Target, the PDZ domain of Bos taurus harmonin: DVRLLRVKKEGALDLALEGGVDSPIGKVVVSAVYEGGAAERHGGIVKGDEIMAINGKIVTDYTLAEAEAALQKAWNQGDWIDLVV

Starting antibody Fv (chains H: and L:, each numbered sequentially; target residues carry no prefix): VH: EVQLVQSGAEVKKPGASVKVSCKASGYTFTDQEMSWVRQAPGQRLEWMGYIDLDDGYTKYNEKFTGRVTITRDTSASTAYMELSSLRSEDTAVYYCARRSDDYKKNKSGVLDYWGQGTLVTVSS VL: DIQMTQSPSSLSASVGDRVTITCRASQDILNLLNWYQQKPGKAPKLLLYYASNLASGVPSRFSGSGSGTDYTLTISSLQPEDFATYFCQQFLDSRWTFGGGTKVEIK

The two are predicted to dock like this:
Amino acid sequence: DVRLLRVKKEGALDLALEGGVDSPIGKVVVSAVYEGGAAERHGGIVKGDEIMAINGKIVTDYTLAEAEAALQKAWNQGDWIDLVV
Amino acid sequence: EVQLVQSGAEVKKPGASVKVSCKASGYTFTDQEMSWVRQAPGQRLEWMGYIDLDDGYTKYNEKFTGRVTITRDTSASTAYMELSSLRSEDTAVYYCARRSDDYKKNKSGVLDYWGQGTLVTVSS
Amino acid sequence: DIQMTQSPSSLSASVGDRVTITCRASQDILNLLNWYQQKPGKAPKLLLYYASNLASGVPSRFSGSGSGTDYTLTISSLQPEDFATYFCQQFLDSRWTFGGGTKVEIK
């Protein structure tokens, strides 16, 4: 199910991605949510979720590298990030 | 039954501040976030900001940053919105609205219950 | 910001009419769209969420459809209590924006 999650910037994000349009998976997915990180603490995101948008930017056509760059840029910009998964 | 009851209408002069209250009942207050939305006469709704009622964390629409403060008193099940340095263009009905947790407990922008609104009139 | 454009801005209809209201987003919003009803002097009331899901207590004559940038609210047989203004709202990110509204008036 598609949903908007807000991840507060408290320490490291600790969210790993895999896939991308340039992969057999064809979409950007969560490969891990590390214990103690912001993604785990705010809930709602689990391994296997597709990342569909980051701060209102749709990333469904992104390579893994592009999605990782977008995630890092969004994380660096404010007090939280908006993820659509 | 969920209810959000707001404080009464206010008339203010330019430069003053207004603080609107929103008392919640019929659910566990801290389980939901609360948003504030305003509607100037004949205009579209405009989101102002929200508060996470559990920990007090706030986020504001950048248009209002520096002038809006959203707070809560968990013991009174009441959220507050204060808007400072009022101008005539701030004349509007101000609503509180709670986030729905209807689907999978996401923290999305679905606003399922709204207060009755508080008219704030700013006139010189 | 994601711009939400509603059409028409107003319409006149009779009880029993089928009414269709559209909402267009300036970009794909992934069905993250809600519809609200607002009667004069009253707060908005949630009608539909996620483009097509009826909120609790909303009559089945209301339905929603659409995808991508184009979304539609339909009232299959207009009732006297449906004369109101209807707004869409997107929530692709936390910078929520609302449509300008569609006022449905009695003919």

All structures and binding effects described here were computed, and none should be taken as an experimental measurement.

## Round 1

H:Y50N + H:S108E left predicted binding about the same as in the starting design. In CDR-H2, H:Y50 had rested against target strand residues R6 and W80, whereas asparagine only grazed R6. In CDR-H3, glutamate turned the marginal contacts of H:S108 into packing with L4 and R6 and a salt bridge to R6. Gain and loss may have cancelled, and neither swap was kept.

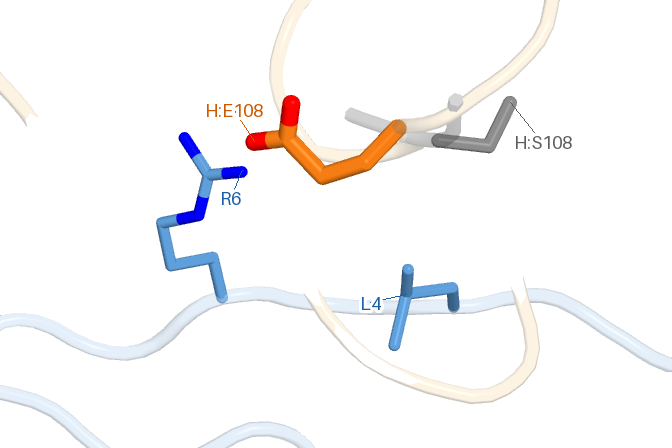
H:S108E beside L4 and R6, with the old side chain gray, the new one orange and target residues blue. Each close-up shows one of several predicted models, with close polar atoms joined by dashes; the text follows the consensus of the predictions, so the two can differ.

## Round 2

H:K104Y had a neutral predicted effect and was not retained. This CDR-H3 lysine had no stable target contact, and tyrosine only brushed D1 and R3, suggesting a peripheral position.

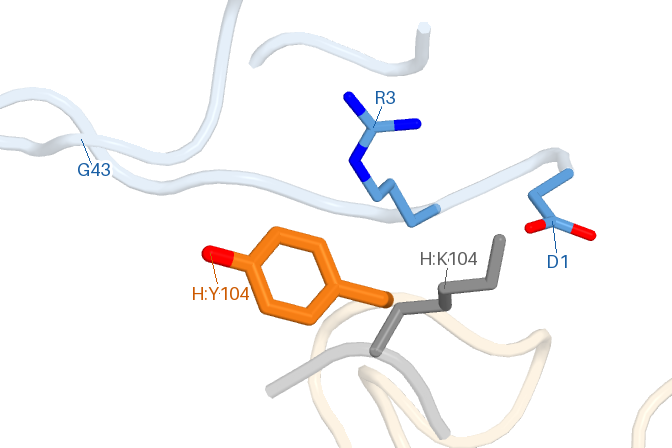
H:K104Y with target residues D1, R3 and G43.

## Round 3

With H:E33V, predicted binding was much weaker. The CDR-H1 glutamate had formed a salt bridge with R6, which a short, uncharged valine cannot do. The variant could not be placed reliably on the target, and the failure of this single swap suggested that the charge pair was an anchor.

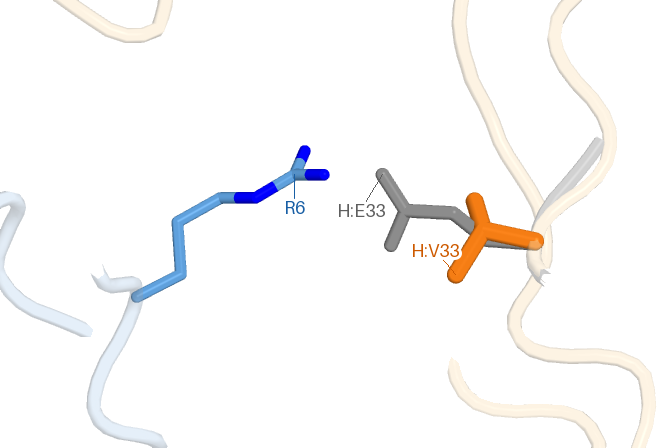
H:E33V near R6, with the variant overlaid on the earlier design's pose.

## Round 4

H:D55N + H:N106K + L:Y50V + L:D93N weakened the modelled interaction. H:N55 lost the aspartate's salt bridge to K8, while H:K106 gained one to D1. L:N93 removed a like-charge pairing with D82, and L:V50 kept only a faint contact with V2. Losing the K8 bridge may have outweighed the gains, but no swap was isolated, and the starting design remained the best so far.

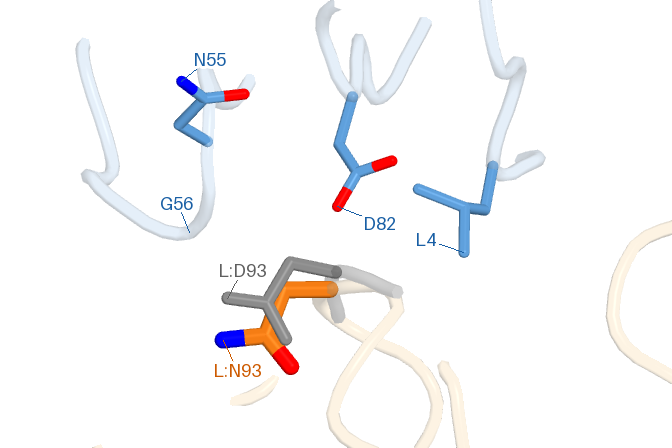
L:D93N with target residues L4, N55, G56 and D82.

## Round 5

H:Y103F + L:L92V was predicted to destabilize the complex greatly, leaving its arrangement uncertain. H:Y103 had no steady target contact, whereas L:L92 in CDR-L3 lay against the loop residue G56. The shorter, branched valine may have fitted that surface poorly, although the loss of the tyrosine hydroxyl could also have mattered.

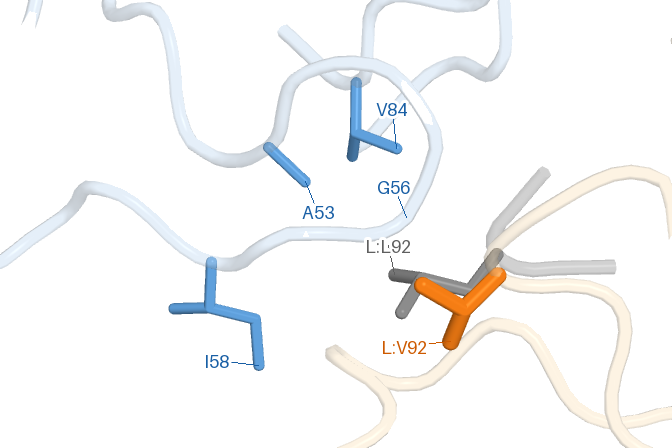
L:L92V with target residues A53, G56, I58 and V84.

## Round 6

For H:D52N + L:L92G, the predicted effect was strongly negative, and no reliable binding mode emerged. The pair removed both the charge that H:D52 in CDR-H2 offered to K8 and the leucine side chain covering G56. Either loss could have been responsible.

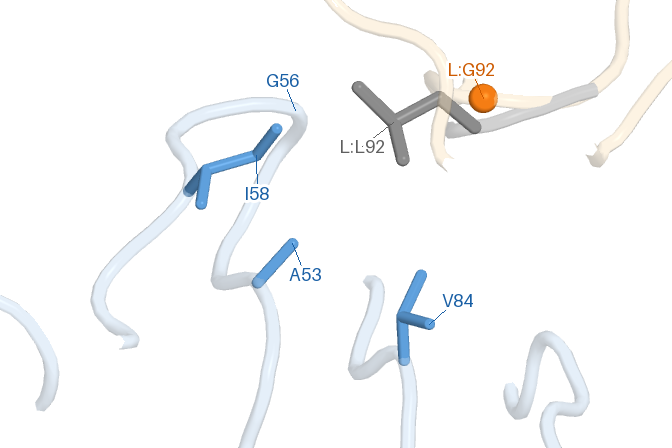
L:L92G near A53, G56, I58 and V84, with the variant overlaid on the earlier design's pose.

## Round 7

H:Y50L + H:Y57F + H:S108K + L:L30Q made predicted binding much weaker, with no trustworthy placement. Both tyrosines had contacted W80, and L:L30 in CDR-L1 had covered the hydrophobic M52 and I58. Glutamine would suit that patch poorly, and lysine at H:108 could repel R6, but these possibilities could not be separated.

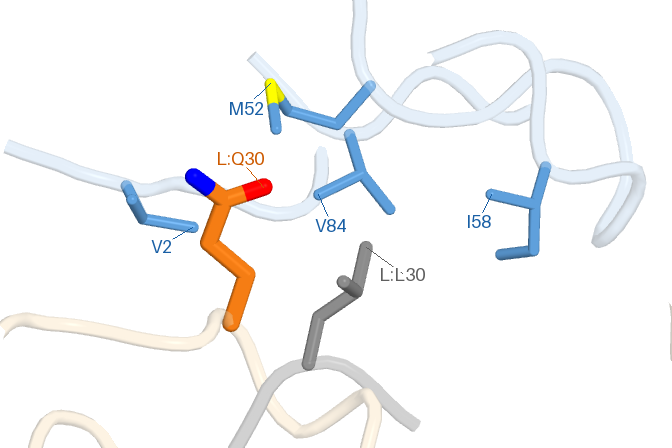
L:L30Q with target residues V2, M52, I58 and V84.

## Round 8

L:W96F made the modelled interaction much stronger and gave a new best design so far. The CDR-L3 tryptophan had only skimmed L4 and R6, and phenylalanine made no steady target contact, so the benefit was probably indirect.

The smaller ring may have let the interface settle differently. H:Y50 gave up its packing with R6 and gained a hydrogen bond to W80, H:R99 met R6, and H:Y103 reached L5. L:D93 withdrew from G56 and the like-charged D82.

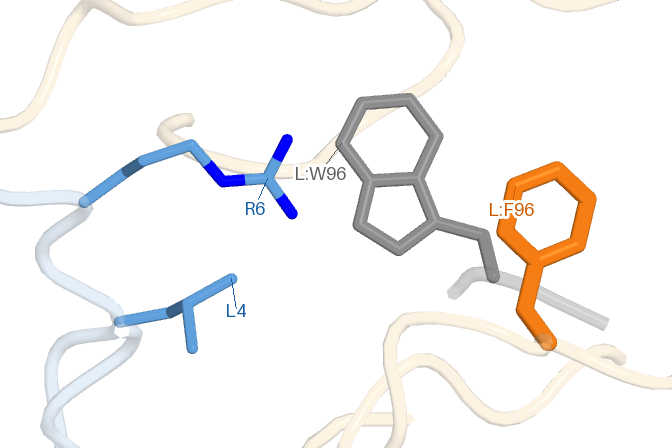
L:W96F with target residues L4 and R6.

## Round 9

H:Y103W + L:A55Q was predicted to stabilize the complex further, and both swaps were carried forward. H:Y103 by then lay against L5, the helical H42 and the loop glycines G43 and G44. Tryptophan kept these contacts but lost a hydrogen bond to the H42 backbone. Its broader ring may have covered the patch better. L:55 in CDR-L2 had no lasting target contact in either form, though an indirect contribution remained possible.

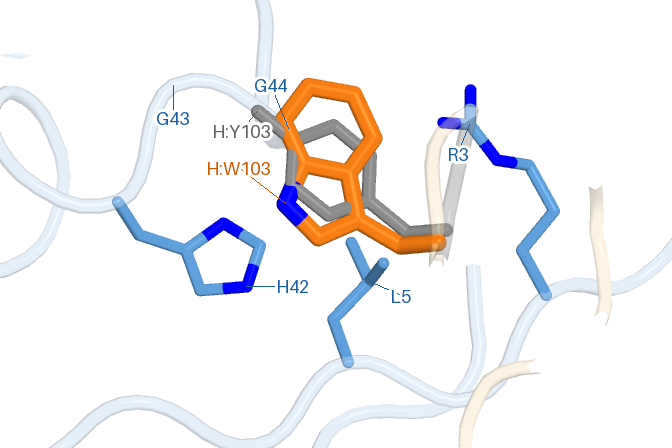
H:Y103W with target residues R3, L5, H42, G43 and G44.

## Round 10

With H:Y50S + H:D54K + H:D55S + H:D101L, predicted binding was stronger, and this became the best design so far. H:D55 had come to sit near the like-charged D79, and serine replaced that pairing with a hydrogen bond. In CDR-H3, H:L101 lay along R6, where aspartate had made no steady contact. H:S50 gave up the tyrosine's contacts with R6 and W80, and H:54 stayed off the target. Relief of repulsion and added packing were plausible causes, but neither was isolated.

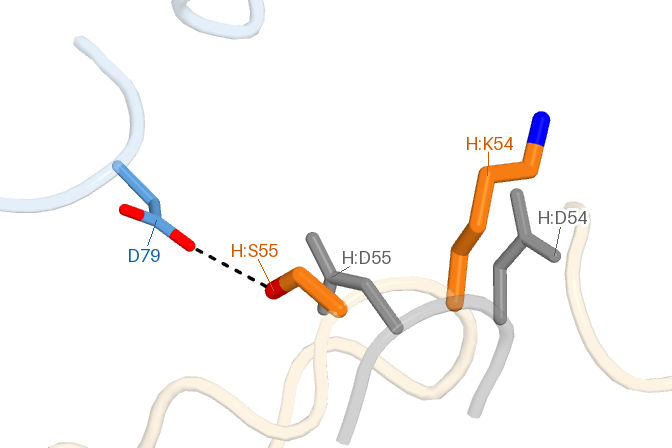
H:D55S and H:D54K with target residue D79.

## Round 11

L:L30R had a strongly negative predicted effect, and the complex could no longer be modelled with confidence. The leucine had sat against M52, I58 and V84. A long, charged side chain probably could not be accommodated on this nonpolar patch, consistent with the poor result of the glutamine-containing variant in round 7.

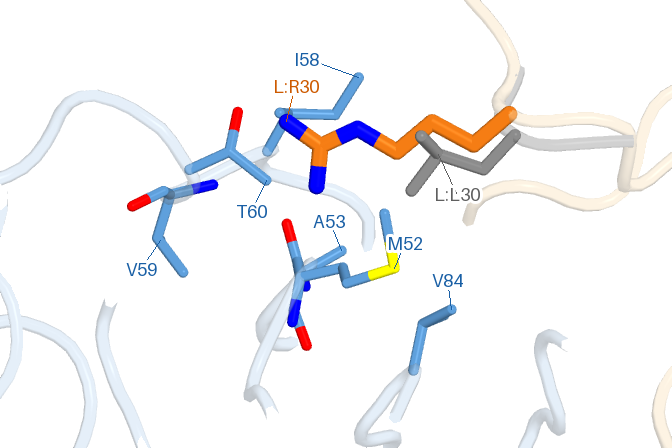
L:L30R near M52, A53, I58, V59, T60 and V84, with the variant overlaid on the earlier design's pose.

## Round 12

H:L101I + H:W103Y + H:S108A + L:D93T gave weaker predicted binding and was discarded. H:I101 still contacted R6, H:Y103 added hydrogen bonds to the backbone of H42 and G44, and L:T93 settled against G56. However, H:A108 replaced the serine's hydrogen bond to the L4 backbone with simple packing. L:L30 also lost V84, and L:S94 lost W80. The new hydrogen bonds apparently did not compensate.

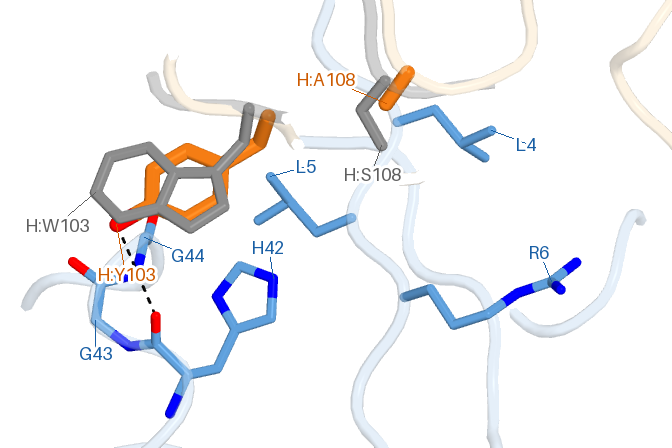
H:W103Y and H:S108A with target residues L4, L5, R6, H42, G43 and G44.

## Round 13

L:D28Y left the modelled interaction essentially unchanged and was not adopted. The CDR-L1 aspartate had leaned on I58, while the larger tyrosine hardly reached it. This contact therefore seemed to contribute little.

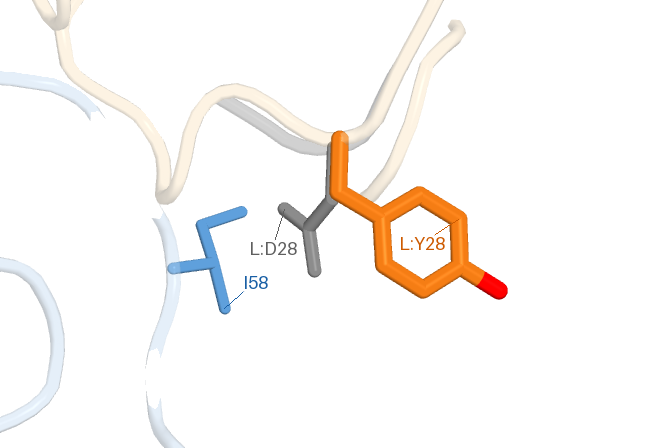
L:D28Y with target residue I58.

## Round 14

L:Y50R was predicted to destabilize the complex severely, and its placement became unreliable. In the best design so far, this CDR-L2 tyrosine lay against V2 and hydrogen-bonded to the L4 backbone. A flexible, charged arginine probably could not reproduce that pairing of flat ring and hydroxyl. Valine, part of the weaker round 4 variant, also lacked both features.

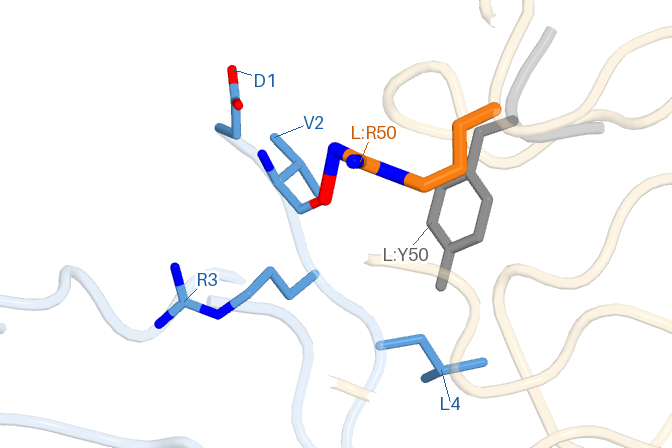
L:Y50R with target residues D1, V2, R3 and L4.

## Round 15

After H:Y57F + L:L32F, predicted binding was much weaker. H:F57 kept D79 and W80 but lost G78. In CDR-L1, L:F32 extended the leucine's contact with V84 to V2, R3 and L4. Meanwhile, L:Y50 lost its hydrogen bond to L4, L:L30 lost V84 and L:S94 lost W80. The bulkier L:F32 may have displaced its neighbours, although H:Y57F had also featured in the large drop of round 7.

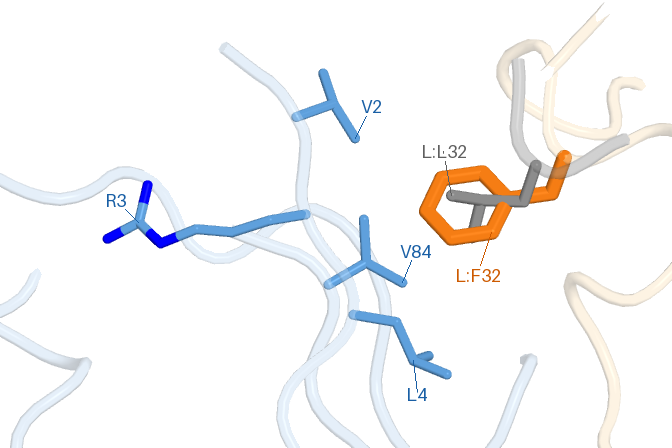
L:L32F with target residues V2, R3, L4 and V84.

## Round 16

The predicted effect of H:L53P + H:W103Y + H:S108V + L:R95P was negative. As in round 12, H:Y103 hydrogen-bonded to the H42 backbone while H:108 lost its bond to L4, and this time contact with G43 also disappeared. Neither proline engaged the target, but both could have reshaped their loops. H:D52 lost its salt bridge to K8, and H:K54 approached that like-charged residue. A new bridge from L:D93 to K57 was apparently insufficient to offset these changes.

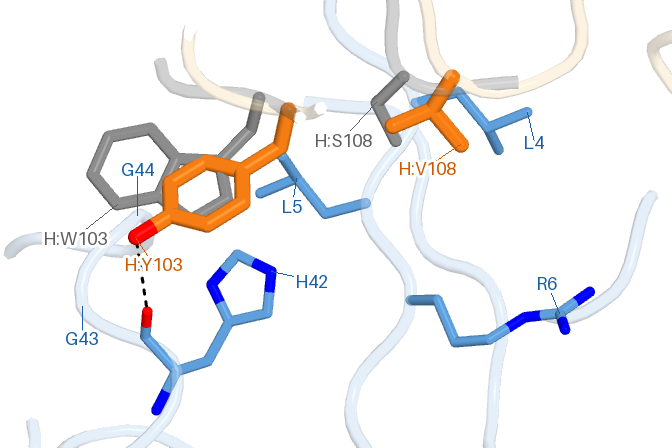
H:W103Y and H:S108V with target residues L4, L5, R6, H42, G43 and G44.

## Round 17

L:Q27L + L:F91Y made the modelled interaction much weaker. L:27 only grazed I58 in either form, while tyrosine at L:91 in CDR-L3 made fuller contact with L4 than phenylalanine had. L:Y50 moved its backbone hydrogen bond from L4 to V2, and L:S94 lost W80. The added hydroxyl may have crowded the area around L4, but the contacts did not clearly explain so large a drop.

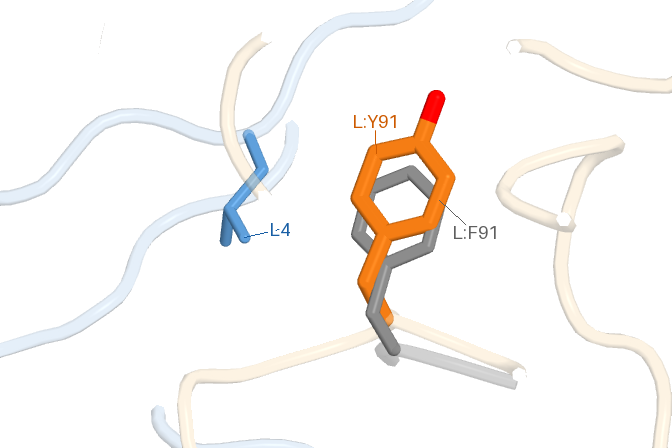
L:F91Y with target residue L4.

## Final design and target preferences

The best design overall came from round 10 and carried H:Y50S + H:D54K + H:D55S + H:D101L + H:Y103W + L:A55Q + L:W96F. Its interface was modelled with confidence, and its predicted binding was much stronger than at the start.

Final sequence: VH: EVQLVQSGAEVKKPGASVKVSCKASGYTFTDQEMSWVRQAPGQRLEWMGSIDLKSGYTKYNEKFTGRVTITRDTSASTAYMELSSLRSEDTAVYYCARRSLDWKKNKSGVLDYWGQGTLVTVSS VL: DIQMTQSPSSLSASVGDRVTITCRASQDILNLLNWYQQKPGKAPKLLLYYASNLQSGVPSRFSGSGSGTDYTLTISSLQPEDFATYFCQQFLDSRFTFGGGTKVEIK

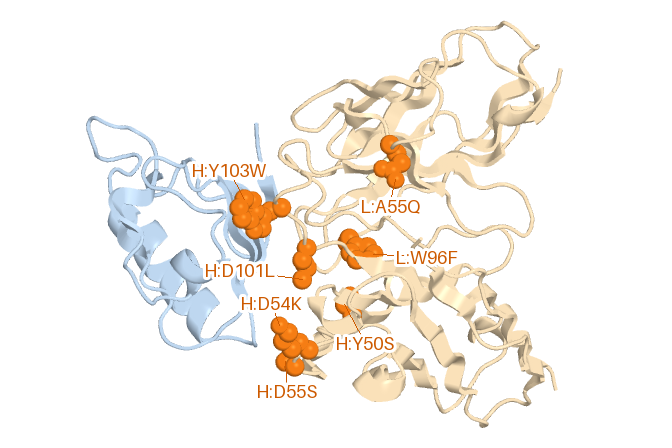
The final complex, with the target pale blue, the binder pale orange and side chains that differ from the start as orange spheres.

The predictions favored acidic partners for the target's basic strand, with H:E33 facing R6 and H:D52 facing K8, and a neutral hydrogen-bonding H:S55 beside D79. They favored leucines at L:30, L:32 and L:92 over the M52, G56, I58 and V84 surface, and aromatic cover from H:W103 on L5 and H42 to G44 and from H:Y57 on G78 to W80. The L4 backbone was best served by hydrogen bonds from L:Y50 and H:S108, with phenylalanine rather than tryptophan nearby at L:96.

Single swaps argued against removing the acid at H:33 or placing arginine at L:30 or L:50. Combined swaps argued, less conclusively, against shortening L:92, enlarging L:32 or L:91, and removing the hydroxyl at H:57 or H:108. Added contacts brought no predicted benefit in variants that also lost the hydrogen bonds to the L4 backbone.